User: How can a binder grip a surface where aromatic and aliphatic side chains lie among carboxylates? The target is a YfcL family protein from Reinekea, and the binder is a nanobody.

Target: MSNLTADLNLEATQWSTQTVSALKQYEQSCADDQLFYIGYLIPLVERLELEDESLQATVEQWHTNYRGYVEQCMAEDNMSASDRQGVLQVFTEVLG

Starting nanobody: QVQLVESGGGLVQAGGSLRLSCAASGFTDSILLSGWYRQAPGKEREFVAAIIVRGGSTYYADSVKGRFTISRDNAKNTVYLQMNSLKPEDTAVYYCAVNVPGFGRIRGDYDYWGQGTQVTVSS

Predicted structure:
Amino acid sequence: MSNLTADLNLEATQWSTQTVSALKQYEQSCADDQLFYIGYLIPLVERLELEDESLQATVEQWHTNYRGYVEQCMAEDNMSASDRQGVLQVFTEVLG
Amino acid sequence: QVQLVESGGGLVQAGGSLRLSCAASGFTDSILLSGWYRQAPGKEREFVAAIIVRGGSTYYADSVKGRFTISRDNAKNTVYLQMNSLKPEDTAVYYCAVNVPGFGRIRGDYDYWGQGTQVTVSS
Repeated sequence: MSNLTADLNLEATQWSTQTVSALKQYEQSCADDQLFYIGYLIPLVERLELEDESLQATVEQWHTNYRGYVEQCMAEDNMSASDRQGVLQVFTEVLG
Repeated sequence: QVQLVESGGGLVQAGGSLRLSCAASGFTDSILLSGWYRQAPGKEREFVAAIIVRGGSTYYADSVKGRFTISRDNAKNTVYLQMNSLKPEDTAVYYCAVNVPGFGRIRGDYDYWGQGTQVTVSS
């Protein structure tokens, strides 16, 4: 028996699983100079899924939240502008 | 002042194991990427393994997949290479290397390199 909260959790989990799968598929065919960007993105999907906020997000809000989370992590790492652009380019190519 | 110190090399028989360590000190910037390379006599230096510090994603050369494991202890700022099922062709000087902000390439030039540690695998 499902309820609304359990249904939202399942949709968030399915979104995150699909996102990780898409990033891994892209990794198999990407150029060597993009491997860092993809490897940076993949674990952050799983980390965001563990946050309580992801349990209540719509699909559109989840996408926005993930982008924001990635940008926060890049700032915390003091990542260069060119590497930040590389991560976000891969983000956009795989997830829109 | 960044300093990288490798340890754990030595002489081992084929089929054996070794664990290399690379301790990093003097860092004021975040390390983004840590890696291991090796160079055998008369050969070019080649990529072995890399780990992305945030999130722990790992990459390996095909020749070592399934036998070597790269890992990191963030609290000690130390990266490890566990080498199992060693073969004579693994004989080389092993170097650790790191990138800090501004360059994050898995198989590229690294900002800082250790002096290397010898691994010799006898048949």

Model: It has to cover nonpolar surface without stranding charges away from water. The largely helical site includes target Leu35, Phe36 and Tyr40 alongside Glu27, Asp32, Glu76, Asp77 and Asp83, and all three nanobody CDR loops reach it. Numbering is sequential along each chain, with no antibody scheme. Every structure and outcome here is predicted, and none is measured. Each step is compared with the baseline, the best design so far.

User: What happens with p.Arg54Ser and p.Ile106Val in the nanobody?

Model: The design ranks far worse. In CDR2, Arg54 forms salt bridges with target Glu76 and Asp77 and lies against Tyr40, Leu44 and Cys73, while CDR3's Ile106 covers target Leu35 and Phe36. Shorter side chains probably give up some of this, though the variant cannot be placed reliably.

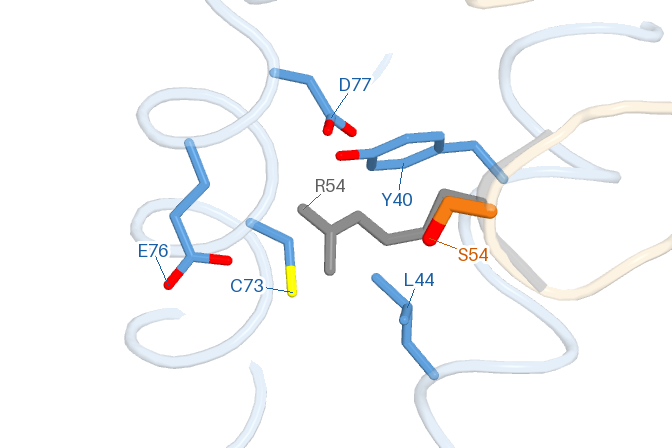
Substitution p.Arg54Ser is overlaid on the baseline pose near target Glu76 and Asp77, with the old side chain gray, the new one orange and target residues blue. Only one of the repeated predictions is pictured each time, with dashes for its possible hydrogen bonds; the discussion ignores those that don't recur across predictions.

User: And p.Tyr59Gly with p.Arg107Leu?

Model: That pair is predicted to bind far worse. CDR2's Tyr59 hydrogen-bonds to target Glu27 and the backbone of Leu35 and Gly39, and CDR3's Arg107 pairs with target Asp32. No dependable pose emerges, but neither replacement can make those side-chain bonds.

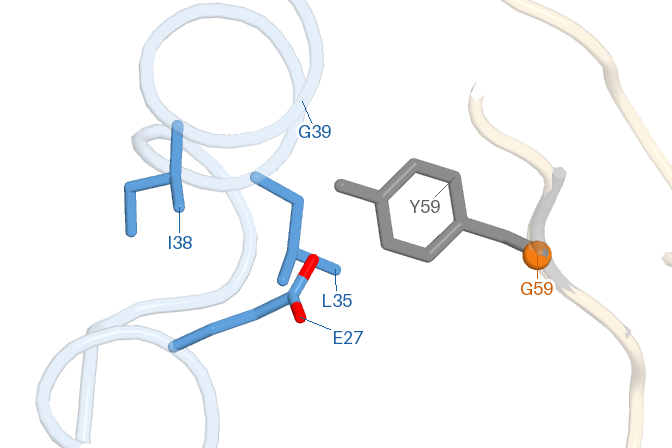
Substitution p.Tyr59Gly is overlaid on the baseline pose near target Glu27, Leu35 and Gly39.

User: What about p.Gly55Ala and p.Arg105Ile?

Model: The modelled interaction gets much weaker. Binder Gly55 grazes target Pro43, and binder Arg105 rests against target Asp33. Losing glycine's flexibility or a positive charge near an acid could matter, but the variant's placement is uncertain.

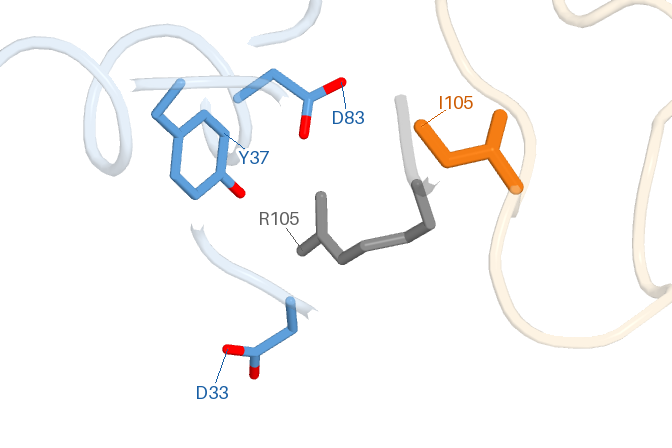
Substitution p.Arg105Ile is overlaid on the baseline pose near target Asp33, Tyr37 and Asp83.

User: How do p.Pro101Ala and p.Arg107Lys fare in CDR3?

Model: They rank better and enter the baseline. Pro101 only brushes target Asn78, whereas Ala101 makes a backbone-to-backbone hydrogen bond with target Ser80, and binder Phe103 settles against target Asp83. Lys107 loses arginine's salt bridge to target Asp32 in this model. Removing proline's ring may let the loop adjust, though neither substitution is tested alone.

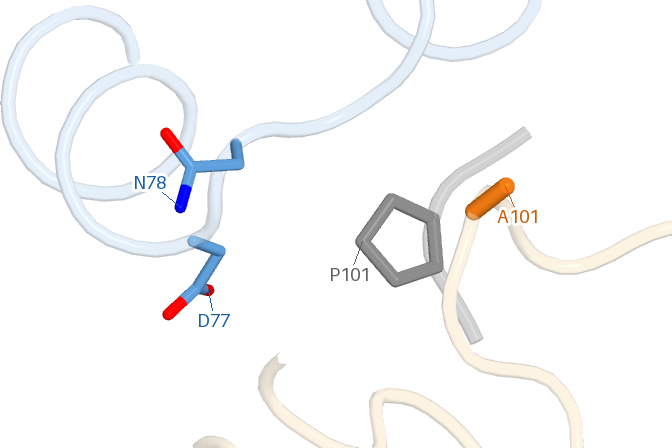
Substitution p.Pro101Ala is shown with target Asp77 and Asn78.

User: What follows from p.Ser57Asn and p.Gly104Tyr?

Model: The variant is expected to be a weaker binder, so the baseline stays. Asn57 keeps serine's hydrogen bond to the target Gly39 backbone and adds contact with Pro43. Tyr104 finds no lasting partner where glycine skims target Phe36 and Asp83. Binder Ala101 loses its bond to target Ser80, and binder Phe103 loses contact with target Phe36 and Tyr37, suggesting that CDR3 is disturbed.

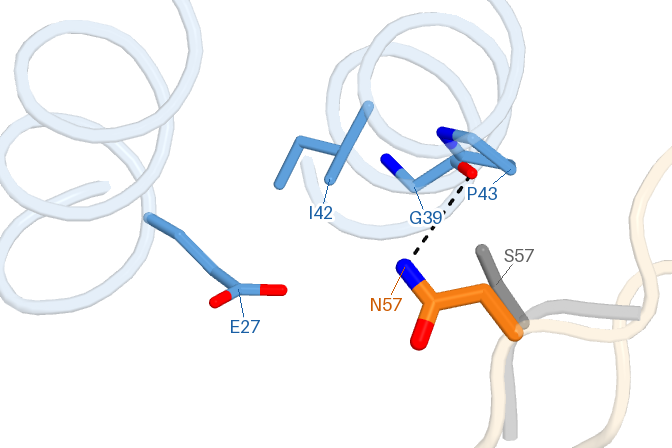
Substitution p.Ser57Asn is shown with target Gly39 and Pro43.

User: And p.Asn99Ser with p.Gly104Ser?

Model: The modelled interaction gets stronger, and both are carried forward. Ser104 sits against target Phe36 and hydrogen-bonds to Asp83 through both backbone and side chain, as suits a small donor beside a carboxylate. Position 99 has no persistent contact before or after, although an indirect effect is possible. Binder Leu32 gains contact with target Phe36 as binder Leu33 and Phe103 lose it, and the bond to target Ser80 disappears.

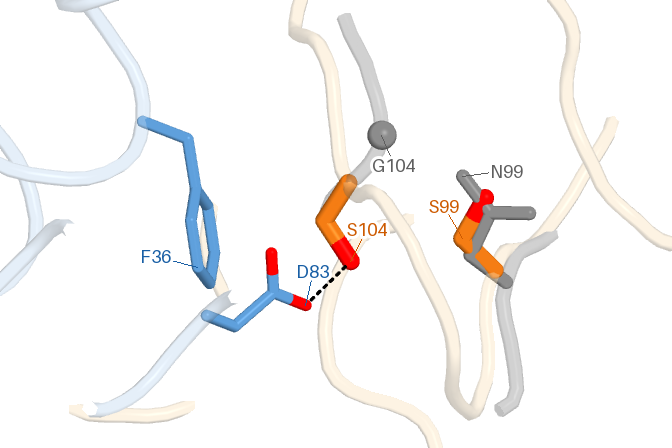
Substitutions p.Gly104Ser and p.Asn99Ser are shown with target Phe36 and Asp83.

User: What if p.Arg54Ser accompanies p.Lys107Arg?

Model: This step is computed to be strongly unfavorable, with no trustworthy pose. Position 107, beside target Asp32, stays positive, while serine cannot reproduce Arg54's salt bridges to target Glu76 and Asp77. That casts suspicion on position 54 without isolating it.

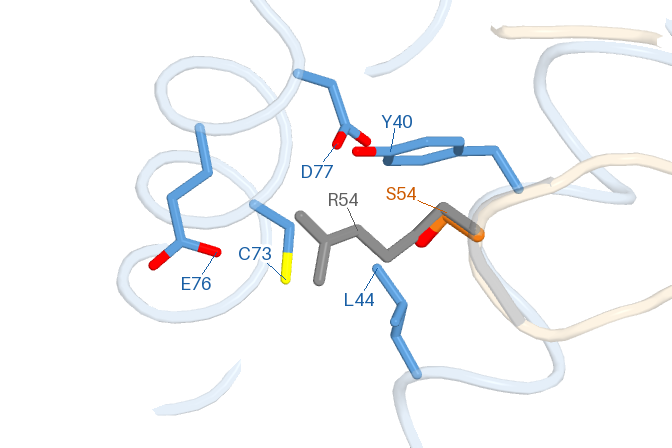
Substitution p.Arg54Ser is overlaid on the baseline pose near target Tyr40, Glu76 and Asp77.

User: How about p.Ser57Lys and p.Phe103Gln?

Model: This design is predicted to bind better and becomes the baseline. Lys57 trades serine's hydrogen bond for a salt bridge with target Glu27, while lying along Gly39 and Pro43. A long carbon chain with a charged tip plausibly suits that mixed surface. Position 103 stays peripheral, with phenylalanine brushing target Asp33, Tyr37 and Asp83 and glutamine brushing Ser82 and Asp83. Its share of the gain is unknown.

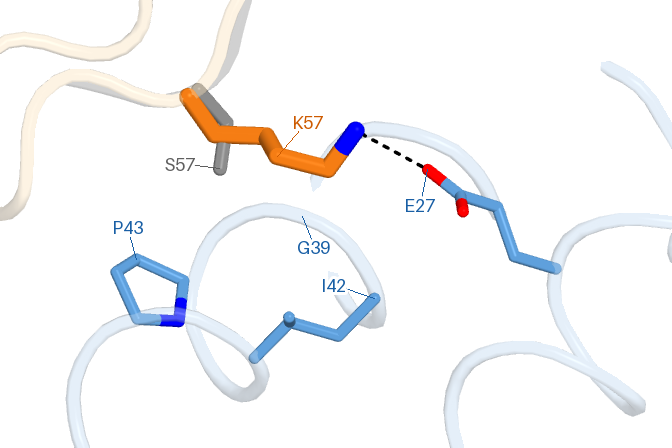
Substitution p.Ser57Lys is shown with target Glu27, Gly39 and Pro43.

User: What do p.Gly55Asp and p.Gly102Ser do?

Model: They rank far worse, leaving the complex unresolved. Gly55 lies near target Pro43, and Gly102's backbone bonds to target Ser80. The acidic surface may repel aspartate, or either loop may need glycine's backbone freedom.

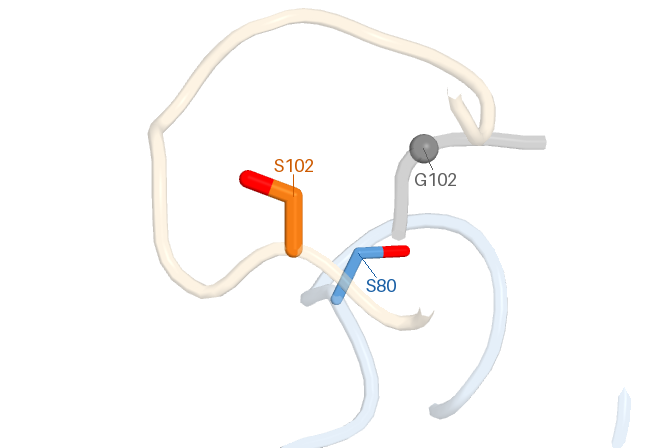
Substitution p.Gly102Ser is overlaid on the baseline pose near target Ser80.

User: And p.Arg54His with p.Gly102Asp?

Model: A much weaker binder is expected, and its orientation is unclear. Histidine is shorter than arginine and mostly neutral, so probably serves target Glu76 and Asp77 poorly. Asp102 also adds negative charge where glycine bonds to target Ser80.

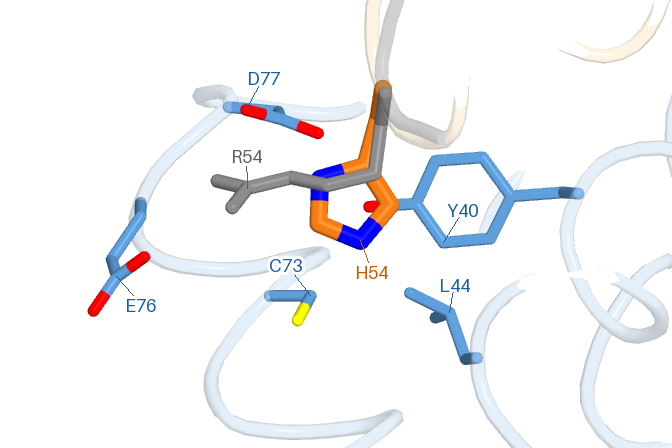
Substitution p.Arg54His is overlaid on the baseline pose near target Glu76 and Asp77.

User: What comes of p.Arg54Ile and p.Tyr59Leu?

Model: Predicted binding is far worse, without a reliable pose. Both replacements are hydrophobic, but isoleucine cannot pair with target Glu76 and Asp77, and leucine lacks tyrosine's hydroxyl for target Glu27. Nonpolar character alone seems insufficient for this pair.

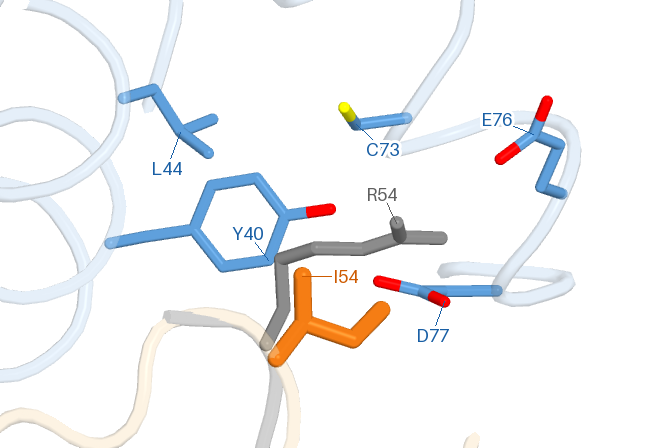
Substitution p.Arg54Ile is overlaid on the baseline pose near target Tyr40, Leu44 and Cys73.

User: How does the design respond to p.Leu33Ala and p.Ile52Tyr?

Model: It ranks far worse. In this baseline, CDR1's Leu33 again meets target Phe36, and CDR2's Ile52 fits against target Phe36, Gly39 and Tyr40. Alanine may leave a gap and tyrosine may crowd the patch, but no credible pose shows either.

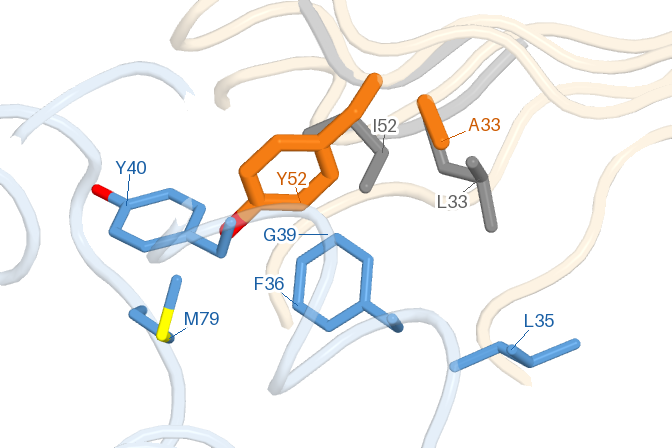
Substitutions p.Ile52Tyr and p.Leu33Ala are overlaid on the baseline pose near target Phe36, Gly39 and Tyr40.

User: What about p.Gly55Val with p.Lys57Asn?

Model: The modelled interaction gets weaker. Val55 gains contact with target Pro43 and Leu44, but Asn57 exchanges the salt bridge to target Glu27 for a bond to the Gly39 backbone. Binder Arg54 loses contact with target Leu44, and binder Tyr59 fits less closely against target Glu27 and Gly39. The added contact apparently fails to repay these losses.

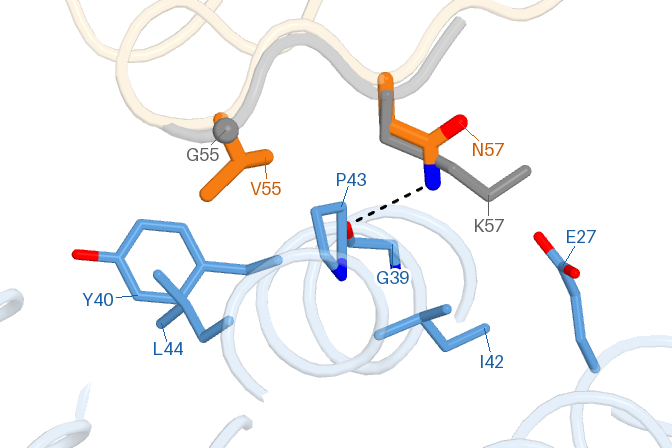
Substitutions p.Lys57Asn and p.Gly55Val are shown with target Glu27, Gly39, Pro43 and Leu44.

User: And p.Leu32Ile with p.Ser104Arg?

Model: Together they are computed to be highly unfavorable. Position 32 shifts its contact from target Asp77 to Phe36. Arg104 still meets target Phe36 but loses serine's hydrogen bonds to Asp83, and binder Lys107 loses the salt bridge it makes with target Asp32 in this baseline. Extra positive charge seems no substitute for fit.

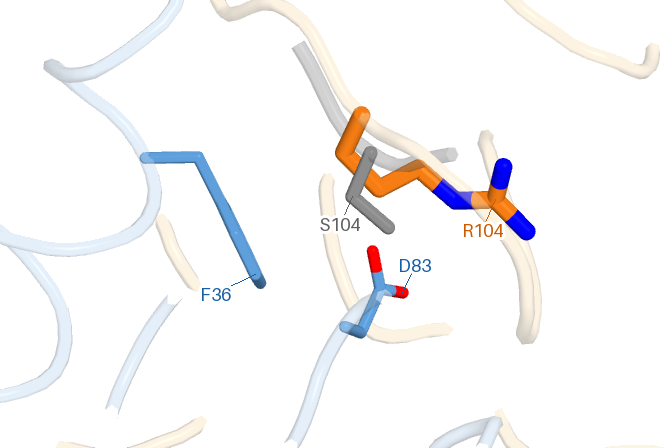
Substitution p.Ser104Arg is shown with target Phe36 and Asp83.

User: What happens with p.Leu33Tyr and p.Gly55Arg?

Model: The variant is predicted to bind far worse. Both add bulk, where Leu33 meets target Phe36 and Gly55 skirts target Pro43. Crowding is plausible, but the new contacts are too uncertain to explain the result.

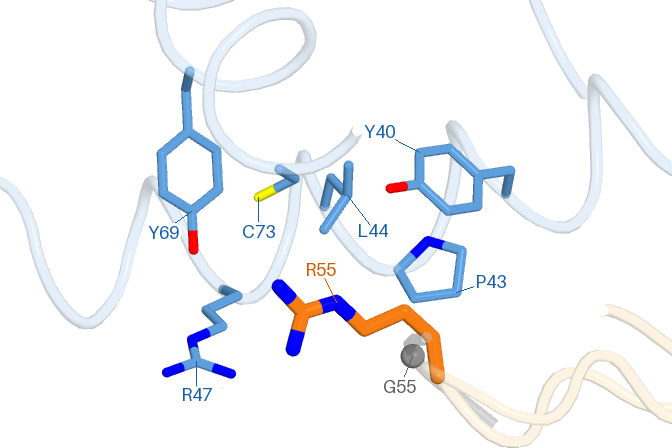
Substitution p.Gly55Arg is shown with target Pro43, Leu44 and Arg47.

User: How do p.Ile52Thr and p.Arg54Phe compare with the baseline?

Model: They rank far worse and yield no settled arrangement. Threonine offers target Phe36 and Tyr40 less nonpolar surface, and phenylalanine has no charge for target Glu76 and Asp77. Either loss could be responsible.

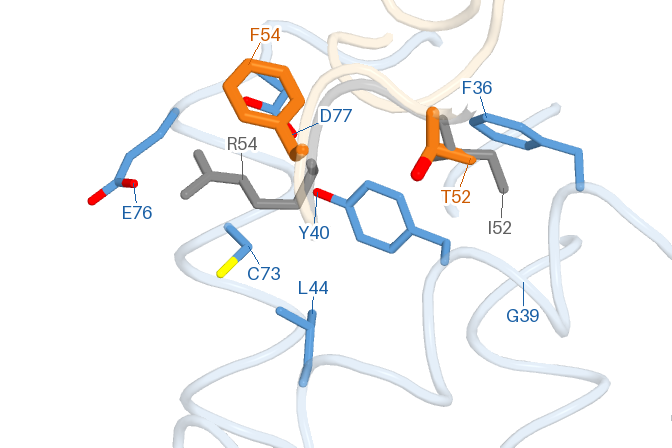
Substitutions p.Arg54Phe and p.Ile52Thr are overlaid on the baseline pose near target Phe36, Tyr40, Glu76 and Asp77.

User: And p.Ser30His with p.Tyr59Leu?

Model: This is expected to be a much weaker binder, with doubtful placement. CDR1's Ser30 sits at the fringe of target Glu76, Asp77 and Asn78, where histidine might not fit. Leu59 cannot supply tyrosine's hydrogen bonds to target Glu27, Leu35 and Gly39.

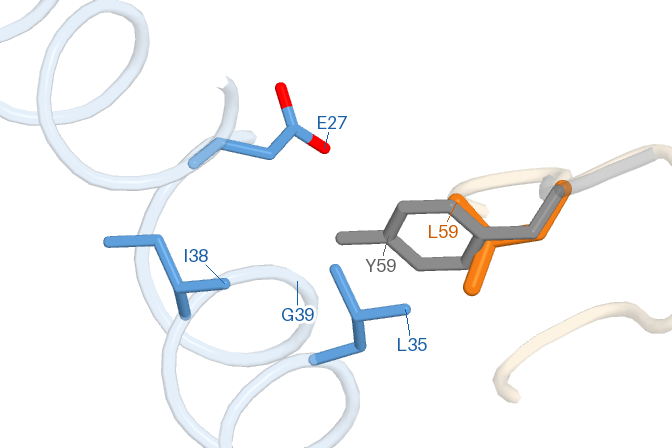
Substitution p.Tyr59Leu is overlaid on the baseline pose near target Glu27, Leu35 and Gly39.

User: Which design is best overall?

Model: The one carrying p.Ser57Lys, p.Asn99Ser, p.Pro101Ala, p.Phe103Gln, p.Gly104Ser and p.Arg107Lys. It ranks far better than the start, and its interface is predicted with confidence.

Final nanobody: QVQLVESGGGLVQAGGSLRLSCAASGFTDSILLSGWYRQAPGKEREFVAAIIVRGGKTYYADSVKGRFTISRDNAKNTVYLQMNSLKPEDTAVYYCAVSVAGQSRIKGDYDYWGQGTQVTVSS

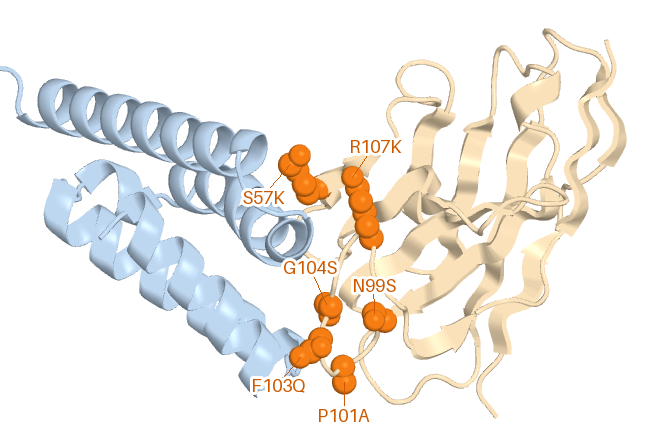
The final complex is shown with the target pale blue, the binder pale orange and side chains that differ from the start as orange spheres.

User: So what does this target want from a binder?

Model: The predictions favor aliphatic contact around target Phe36, supplied by binder Leu33, Ile52 and Ile106, with well-placed partners for the surrounding acids. In CDR2, that means arginine at 54 for target Glu76 and Asp77, lysine at 57 for target Glu27, and tyrosine at 59 for that same glutamate and the helix backbone. In CDR3, they favor glycine at 102 by target Ser80, a small hydrogen-bond donor at 104 for target Asp83, and basic residues at 105 and 107 beside target Asp33 and Asp32.

They disfavor replacing binder Arg54, Gly55 or Tyr59, resizing positions 33 and 52, putting bulk at 104, and adding acids at 55 or 102. Because the substitutions come in pairs, each of these single-position preferences remains an inference.